# Fitting a nanobody to a polymer-forming protein

The starting design is a 118-residue nanobody that lies across the strands of its target, a polymer-forming protein from the Rhizobium/Agrobacterium group.

Target sequence: MDQHIGDLIVTDVTIVSRHVTGLTHVKPGGNLIASGGLSGGLKIEAGANAVVSGEVGRNIHNEGNLVLSGNVLGRILGPGSVIKSAEASVSGDDRPLTS

Starting nanobody: EVQLVESGGGLVQPGGSLTLSCAASGFTFSGLVMAWYRQAPGKKRELVAGVTLRGKTEYMDSVKGRFTISRDNAKNSVYLQMNSLRAEDTAVYYCAAIKVYGRPFEYWGQGTLVTVSS

Co-folded model of the target and the binder:
Amino acid sequence: MDQHIGDLIVTDVTIVSRHVTGLTHVKPGGNLIASGGLSGGLKIEAGANAVVSGEVGRNIHNEGNLVLSGNVLGRILGPGSVIKSAEASVSGDDRPLTS
Amino acid sequence: EVQLVESGGGLVQPGGSLTLSCAASGFTFSGLVMAWYRQAPGKKRELVAGVTLRGKTEYMDSVKGRFTISRDNAKNSVYLQMNSLRAEDTAVYYCAAIKVYGRPFEYWGQGTLVTVSS
Repeated sequence: MDQHIGDLIVTDVTIVSRHVTGLTHVKPGGNLIASGGLSGGLKIEAGANAVVSGEVGRNIHNEGNLVLSGNVLGRILGPGSVIKSAEASVSGDDRPLTS
Repeated sequence: EVQLVESGGGLVQPGGSLTLSCAASGFTFSGLVMAWYRQAPGKKRELVAGVTLRGKTEYMDSVKGRFTISRDNAKNSVYLQMNSLRAEDTAVYYCAAIKVYGRPFEYWGQGTLVTVSS
């Protein structure tokens, strides 16, 4: 099973189909398309975009723009815009954070 | 209105080949990331191949060397050449167009079935 071990830094248009075990961090000018699992969570800076159809294992910290059709096990935090499809779910919104 | 129409699916024997096509209408094709996804029964949808605005390609590991994504911006079309097909490639294949400039958005086709079976 192929994985990206550790953090992933995104500074351009990047398509990710594998699991990422660390934090995925989309920097200004970055545009992420992610269908793999983002087990270490996702951070989107201002001036960055993410389109996520996979599962995010922790929180999303969003200061940019997020389009979500996948599932988030944690919460979506931060002031950035979020467009969720009908299939999307955010499990952490309905319970207190544990960490 | 953005429309994506897939074609080229069908029944093929192991080791065979198919070419999937996706025609797009209702927008400027060159501004999009184009991708093929697939979904087998009981499984989650997975990215098979994608091609960026600048032509950079990405493949899932199990299809590398067998599948080739290409785009023809003049025809508003994207293709998936599938060679050396295996039973595990059986799935509904979906074309997707992903707008990544300004406010991002995903557009999906209705799918075309590929069956790899003796």

Numbering is sequential along each chain, and residues belong to the binder unless marked as the target's. Val33 in CDR1 rests on target Ile15 and Ile33. In CDR2, Thr52 covers target Val13 and Ile15, and Glu58 also meets target Ile15. CDR3 spreads Ile98, Val100, Pro104 and Glu106 over target Asn31, Ile33, Asn49, Val51, Asn65 and Val67. From the framework, Leu47 touches target Ile15 and Ser17, while Asp61 sits against the like-charged target Asp2.

All structures and outcomes here come from computation, not experiment. Each trial makes its swaps in the working design, the best so far, and is compared with it.

## CDR1 and the CDR2 side of the interface

Q: Gly31 has no stable contact with the target. Does threonine in place of Gly31 improve the fit?

A: Yes, predicted binding improves, and Thr31 enters the working design. It makes no stable contact either, but Leu47 now meets target Ser35, and Glu58 hydrogen-bonds to the side chain and backbone of target Ser17. Threonine may act indirectly, by restricting a loop that glycine leaves flexible.

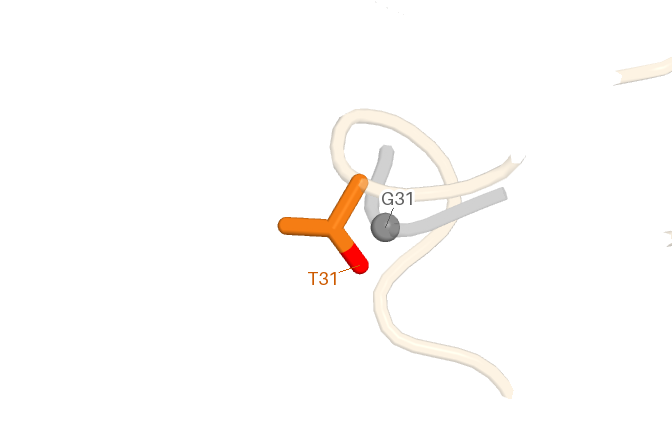
Threonine (orange) in place of Gly31 (gray), with no target residue (blue in other close-ups) near enough to draw. Only one of the repeated predictions is pictured each time, with dashes for its possible hydrogen bonds; the text goes by what most predictions agree on, which may be fewer bonds.

Q: Glu58 lies against target Ile15 and bonds to target Ser17. Ile98 contacts target Ile33 and Val51, Arg103 grazes target Ser81, and Glu106 meets target Val51. How would you rate arginine in place of Glu58, threonine in place of Ile98, serine in place of Arg103 and aspartate in place of Glu106?

A: Very harmful, the prediction suggests. The variant cannot be placed reliably on the target. Reversing the charge at 58 may disrupt the bonds to target Ser17, and threonine offers less hydrophobic surface than isoleucine, but neither effect is isolated.

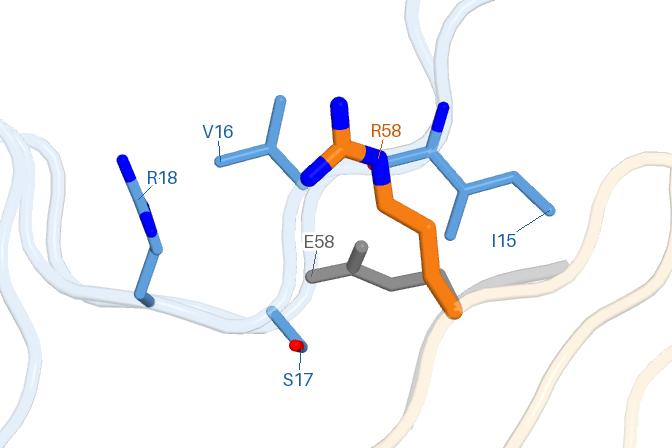
Arginine in place of Glu58, laid onto the earlier pose beside target Ile15, Ser17 and Arg18.

Q: Besides Glu58 at target Ser17, Pro104 rests on target Asn49, Asn65 and Val67, and Phe105 brushes target Val67 and Ile83. What affinity change is expected with phenylalanine in place of Glu58, threonine in place of Pro104 and glycine in place of Phe105?

A: A large predicted decrease, with no dependable binding arrangement. Phenylalanine cannot reproduce glutamate's hydrogen bonds, and trading proline and an aromatic ring for threonine and glycine probably loosens CDR3.

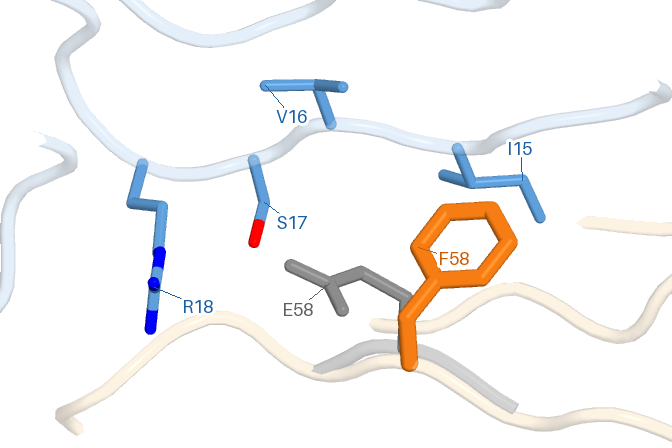
Phenylalanine in place of Glu58, laid onto the earlier pose near target Ile15 and Ser17.

Q: Gly50 skims target Ile15, Thr52 covers target Val13 and Ile15, Glu58 bonds to target Ser17, and Arg103 grazes target Ser81. Say we put leucine in place of Gly50, valine in place of Thr52, tryptophan in place of Glu58 and leucine in place of Arg103. Gain, loss or no real change?

A: A large computed loss, and the binder's position becomes uncertain. Although target Ile15 is hydrophobic, the added bulk may crowd it while sacrificing the polar bonds next door.

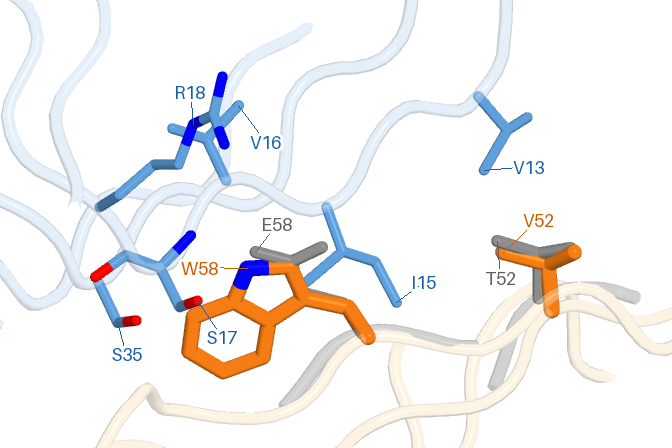
Tryptophan in place of Glu58 and valine in place of Thr52, laid onto the earlier pose by target Val13, Ile15 and Ser17.

## CDR3 and the target's asparagines

Q: Gly50 skims target Ile15. Val100 contacts target Asn31 and Ile33 and bonds through its backbone to target Asn49, while Gly102 brushes target Asn49 and Asn65. Does the fit improve with phenylalanine in place of Gly50 and threonine in place of both Val100 and Gly102?

A: No, predicted binding worsens greatly, and no trustworthy complex emerges. There may be no room for a ring at 50, and threonine at 100 would bring a hydroxyl toward the nonpolar target Ile33.

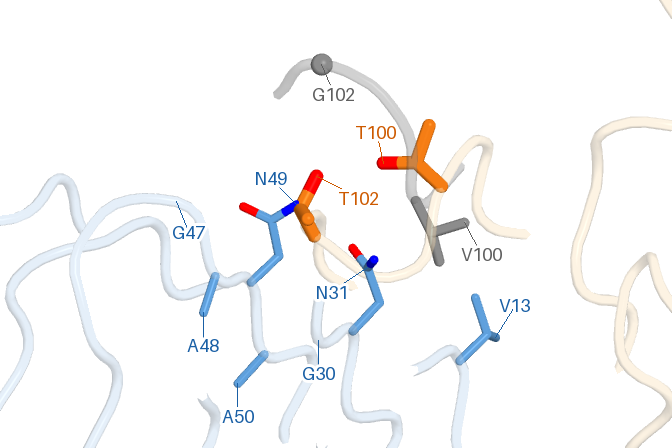
Threonine in place of Val100 and Gly102, laid onto the earlier pose near target Val13, Asn31 and Asn49.

Q: Val33 rests on target Ile15 and Ile33, Leu53 on target Val13, and Val100 on target Asn31 and Ile33. How would you rate leucine in place of Val33, phenylalanine in place of Leu53 and alanine in place of Val100?

A: Very harmful to predicted binding, with no reliable placement. All the new side chains are nonpolar like the old, which suggests that size and shape matter on this patch.

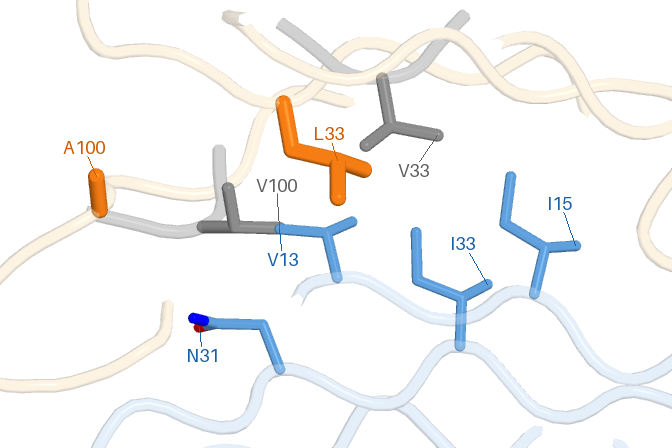
Leucine in place of Val33 and alanine in place of Val100, with target Val13, Ile15, Asn31 and Ile33.

Q: Arg54 has no lasting target contact, Gly102 brushes target Asn49 and Asn65, and Glu106 lies against target Val51. What affinity change is expected with lysine in place of Arg54, aspartate in place of Gly102 and valine in place of Glu106?

A: A large predicted increase, and all three swaps join the working design. Lys54 still lacks a lasting contact, Asp102 brushes the same asparagines, and Val106 lightly touches target Val51 and Val67. Elsewhere, Lys44 hydrogen-bonds to target Asn71, and Tyr101 meets target Val13 and bonds through its backbone to target Asn31. Ile98 leaves target Val51, and Val100 loses its bond to target Asn49. Removing a charge beside the target's valines plausibly helps, though the credit belongs to the set.

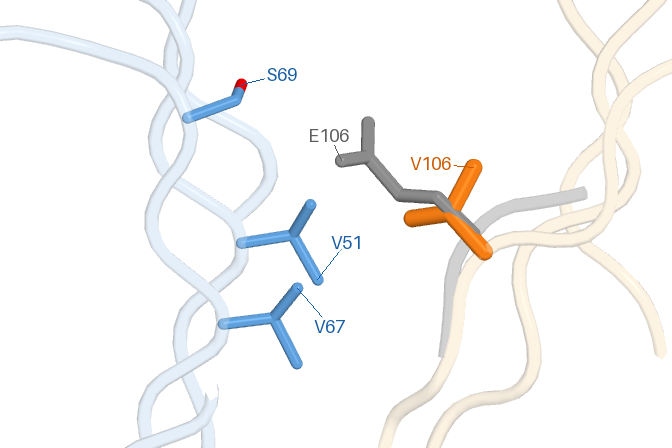
Valine in place of Glu106, with target Val51, Val67 and Ser69.

Q: Phe29 and Leu53 now have no stable target contact, and Asp102 just reaches target Asn49 and Asn65. Say we put isoleucine in place of Phe29, proline in place of Leu53 and glycine in place of Asp102. Gain, loss or no real change?

A: A predicted loss. Ile29 stays off the target, Pro53 grazes target Val13, and Gly102 keeps the light asparagine contacts. Val100 gains target Val13, Ile33 and a backbone bond to target Asn49, but Tyr101 loses its hold on target Asn31, and Lys44 its bond to target Asn71. Glycine may let CDR3 settle differently, although the other swaps could be responsible.

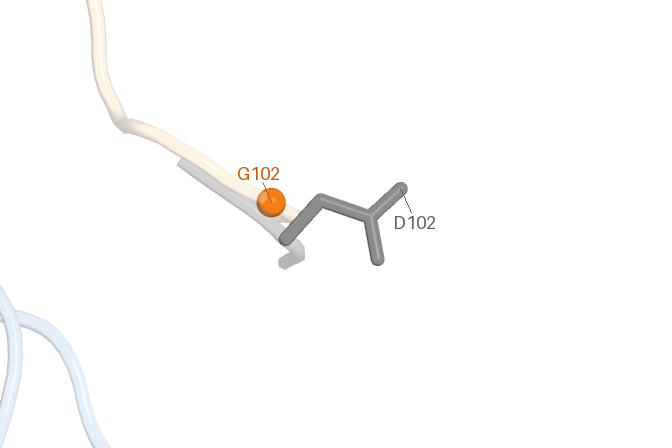
Glycine in place of Asp102, with no target residue near enough to draw.

Q: Val33 sits on target Ile15 and Ile33, and the Tyr59 backbone bonds to target Ser17. Tyr101 contacts target Val13 and Asn31, with a backbone bond to the latter. Does the fit improve with glutamine in place of Val33, arginine in place of Tyr59 and phenylalanine in place of Tyr101?

A: No, modelled binding is far worse, and the complex is poorly defined. A polar amide against the target's isoleucines is one likely cost, since they offer no side-chain hydrogen bonds in return for burying it.

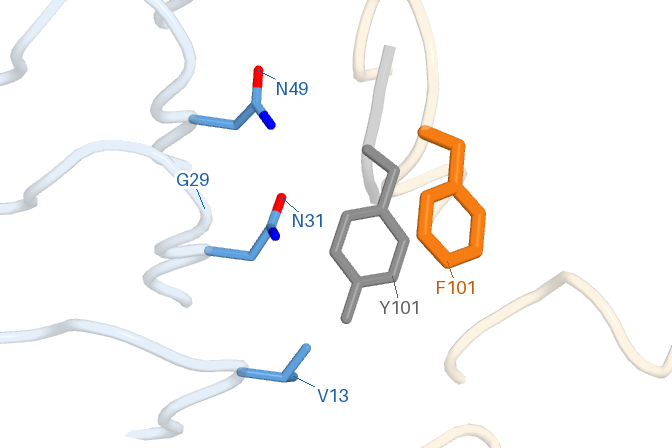
Phenylalanine in place of Tyr101, with target Val13, Asn31 and Asn49.

Q: Phe29 lies off the interface, Tyr101 meets target Val13 and Asn31, and Pro104 covers target Asn49, Asn65 and Val67. How would you rate isoleucine in place of both Phe29 and Pro104, with phenylalanine in place of Tyr101?

A: Harmful, by prediction. Ile29 has no stable contact. Phe101 keeps target Val13 and makes backbone bonds to target Asn31 and Asn49, while Ile104 adds target Ala50 and Val51 to proline's partners. These richer contacts do not explain the decline; losing proline's rigidity or changing position 29 might.

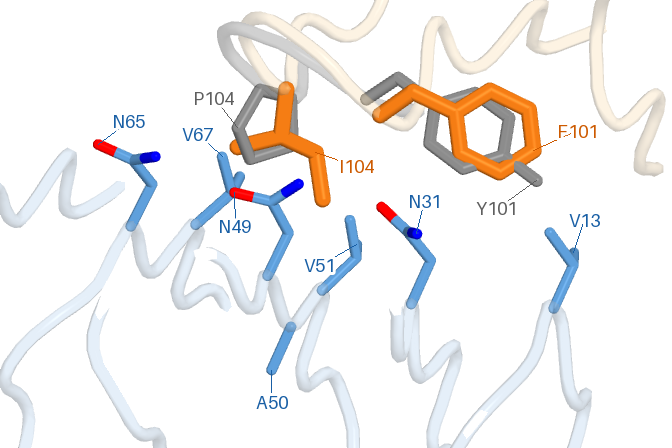
Isoleucine in place of Pro104 and phenylalanine in place of Tyr101, with target Val13, Asn31, Asn49, Val51 and Val67.

## CDR1 and the hydrophobic patch

Q: Phe29 makes no lasting contact with the target. What affinity change is expected from isoleucine in place of Phe29 alone?

A: A large predicted decrease. Ile29 also stays off the target, and the bond from Lys44 to target Asn71 disappears. Phenylalanine here commonly supports CDR1 from within, so the effect may run through loop shape.

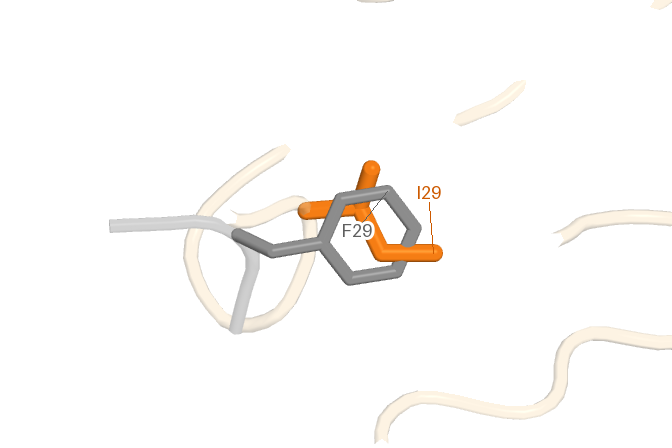
Isoleucine in place of Phe29, with no target residue close enough to show.

Q: Phe29, Leu32 and Leu53 lack stable target contacts, and Phe105 brushes target Val67 and Ile83. Say we put isoleucine in place of Phe29, tyrosine in place of both Leu32 and Phe105, and proline in place of Leu53. Gain, loss or no real change?

A: A predicted gain, and the working design takes all four swaps. Ile29 and Tyr32 make no stable contact, Pro53 grazes target Val13, and Tyr105 skims target Val67. Ile98 regains target Val51, Val100 reaches target Val13, and the Asp102 backbone bonds to target Asn49. Tyr101 loses its packing against target Asn31.

The Lys44 bond to target Asn71 vanishes here too, so its loss alone cannot explain the previous result. Ile29 evidently depends on its company: perhaps the new tyrosines and proline shape the loops in a way that accommodates it.

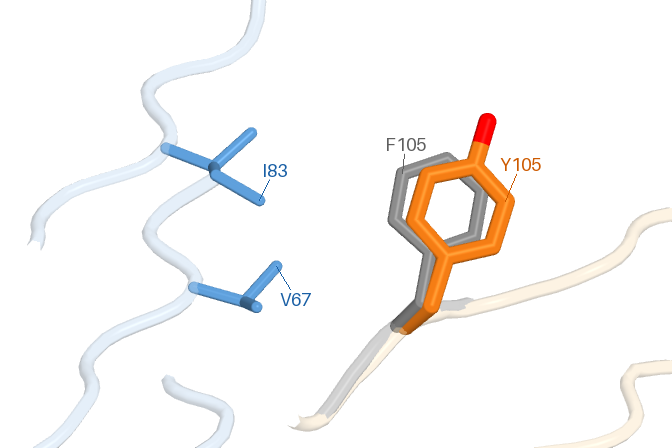
Tyrosine in place of Phe105, with target Val67 and Ile83.

Q: Val33 rests on target Ile15 and Ile33, Pro53 grazes target Val13, and Arg103 brushes target Asn65 and Ser81. Does the fit improve with isoleucine in place of Val33, phenylalanine in place of Pro53 and glycine in place of Arg103?

A: No, predicted binding worsens sharply. The binder's Ile33 keeps target Ile33 but trades target Ile15 for target Val13, which Phe53 also contacts. Gly103 has no stable partner. Val100 and Tyr101 both lose target Val13, and Glu58 loses its bond to the backbone of target Ser17. The larger side chains seem to displace CDR3 from the patch.

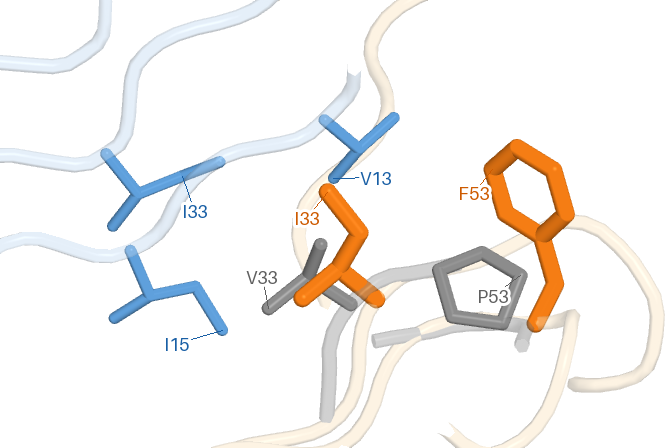
Isoleucine in place of Val33 and phenylalanine in place of Pro53, with target Val13, Ile15 and Ile33.

## Around Pro104

Q: Glu58 holds target Ile15 and Ser17, the Asp102 backbone bonds to target Asn49, Arg103 brushes target Asn65 and Ser81, and Pro104 covers target Asn49, Asn65 and Val67. How would you rate tyrosine in place of Glu58, threonine in place of Asp102, and serine in place of both Arg103 and Pro104?

A: Very harmful, as modelled. Tyr58 retains only target Ile15, and Ser104 only target Asn49, while Thr102 and Ser103 merely skim target Asn49 and Asn65. Val106 settles against target Val51, but Thr52 leaves target Ile15 and Tyr59 loses its bond to target Ser17. Both CDR2 and CDR3 probably suffer from the lost hydrogen bonds and packing.

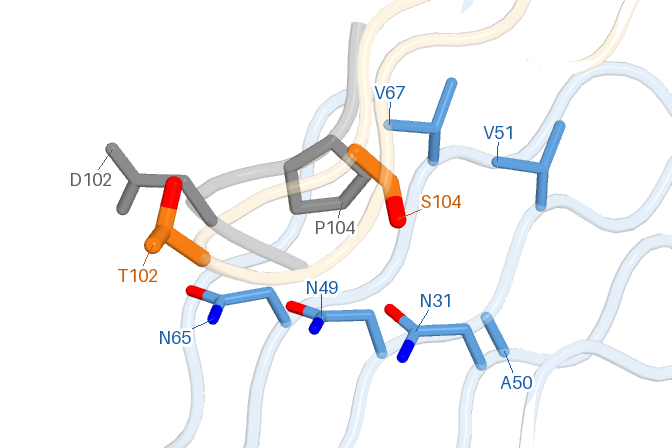
Serine in place of Pro104 and threonine in place of Asp102, with target Asn49, Asn65 and Val67.

Q: The binder's Gly50 and Val51 lightly touch target Ile15. Ile98 contacts target Ile33 and Val51, and Pro104 target Asn49, Asn65 and Val67. What affinity change is expected with glutamine in place of both Gly50 and Pro104, alanine in place of Val51 and leucine in place of Ile98?

A: A large computed decrease, without a credible docked arrangement. As with leucine and phenylalanine, glutamine may be too big for position 50, though the accompanying swaps prevent a firm assignment.

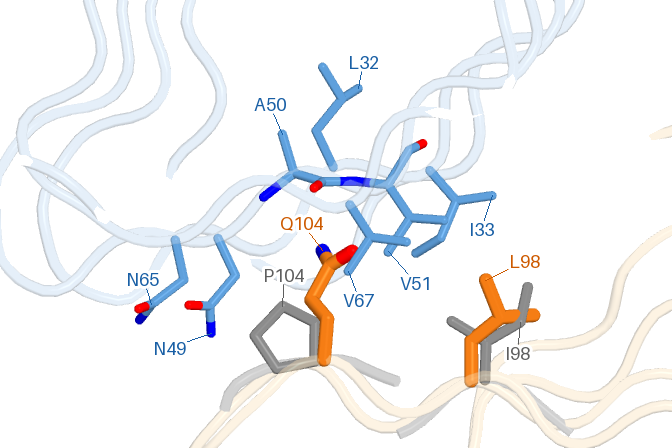
Glutamine in place of Pro104 and leucine in place of Ile98, laid onto the earlier pose by target Ile33, Asn49, Val51 and Val67.

Q: Thr31 has no stable target contact, Asp102 bonds through its backbone to target Asn49, and Pro104 rests on target Asn49, Asn65 and Val67. Say we put glycine in place of both Thr31 and Asp102, and methionine in place of Pro104. Gain, loss or no real change?

A: A large predicted loss. Gly31 stays off the target, and Gly102 only grazes target Asn49. Met104 covers target Asn31, Asn49, Ala50 and Val51, leaving target Asn65 and Val67. Val100 takes over the backbone bond to target Asn31 from Tyr101, which also loses target Val13, and Val106 replaces Ile98 against target Val51. Adding glycines while removing proline probably lets the loops shift.

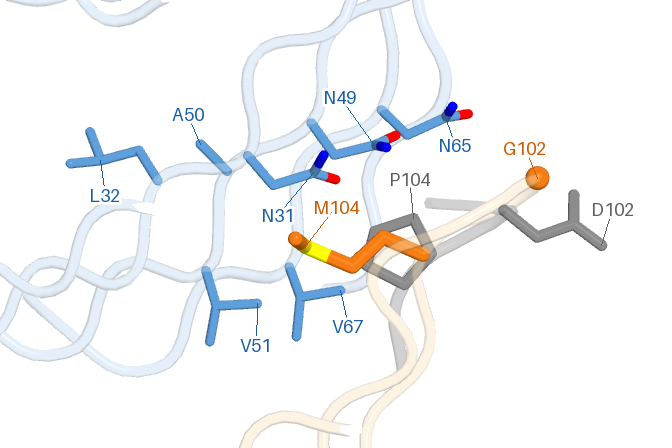
Methionine in place of Pro104 and glycine in place of Asp102, with target Asn31, Asn49, Ala50 and Val51.

## The whole interface

The best design comes from the twelfth trial and carries Ile29, Thr31, Tyr32, Pro53, Lys54, Asp102, Tyr105 and Val106. Its predicted binding is far better than the starting design's, and its interface is modelled with confidence.

Final nanobody: EVQLVESGGGLVQPGGSLTLSCAASGFTISTYVMAWYRQAPGKKRELVAGVTPKGKTEYMDSVKGRFTISRDNAKNSVYLQMNSLRAEDTAVYYCAAIKVYDRPYVYWGQGTLVTVSS

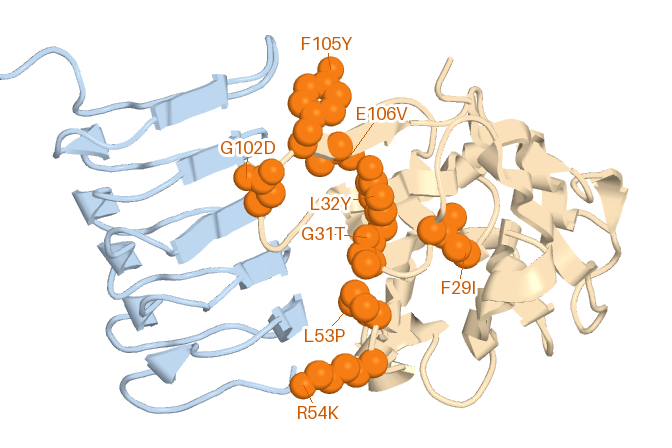
The final complex, with the target pale blue, the binder pale orange and side chains that differ from the start as orange spheres.

On the hydrophobic patch of target Val13, Ile15, Ile33 and Val51, the predictions favor compact, branched side chains at Val33, Thr52, Ile98 and Val100, with aromatic Tyr101 alongside. Around it they favor hydrogen bonds: Glu58 and the Tyr59 backbone to target Ser17, Asp61 to the backbone of target Asp2, and the backbones of Tyr101 and Asp102 to target Asn31 and Asn49 respectively. Leu47 against target Ser35 and rigid Pro104 over target Asn49, Asn65 and Val67 complete the footprint.

The predictions disfavor variants with bulk at 50, larger or polar residues at 33, arginine or aromatics at 58, a return to glycine at 102, or any tested replacement for Pro104, though each of these lessons comes from combined swaps. They also reward attention to residues off the interface: threonine at 31 helps by itself, whereas isoleucine at 29 is best avoided without the swaps that accompany it in the final design.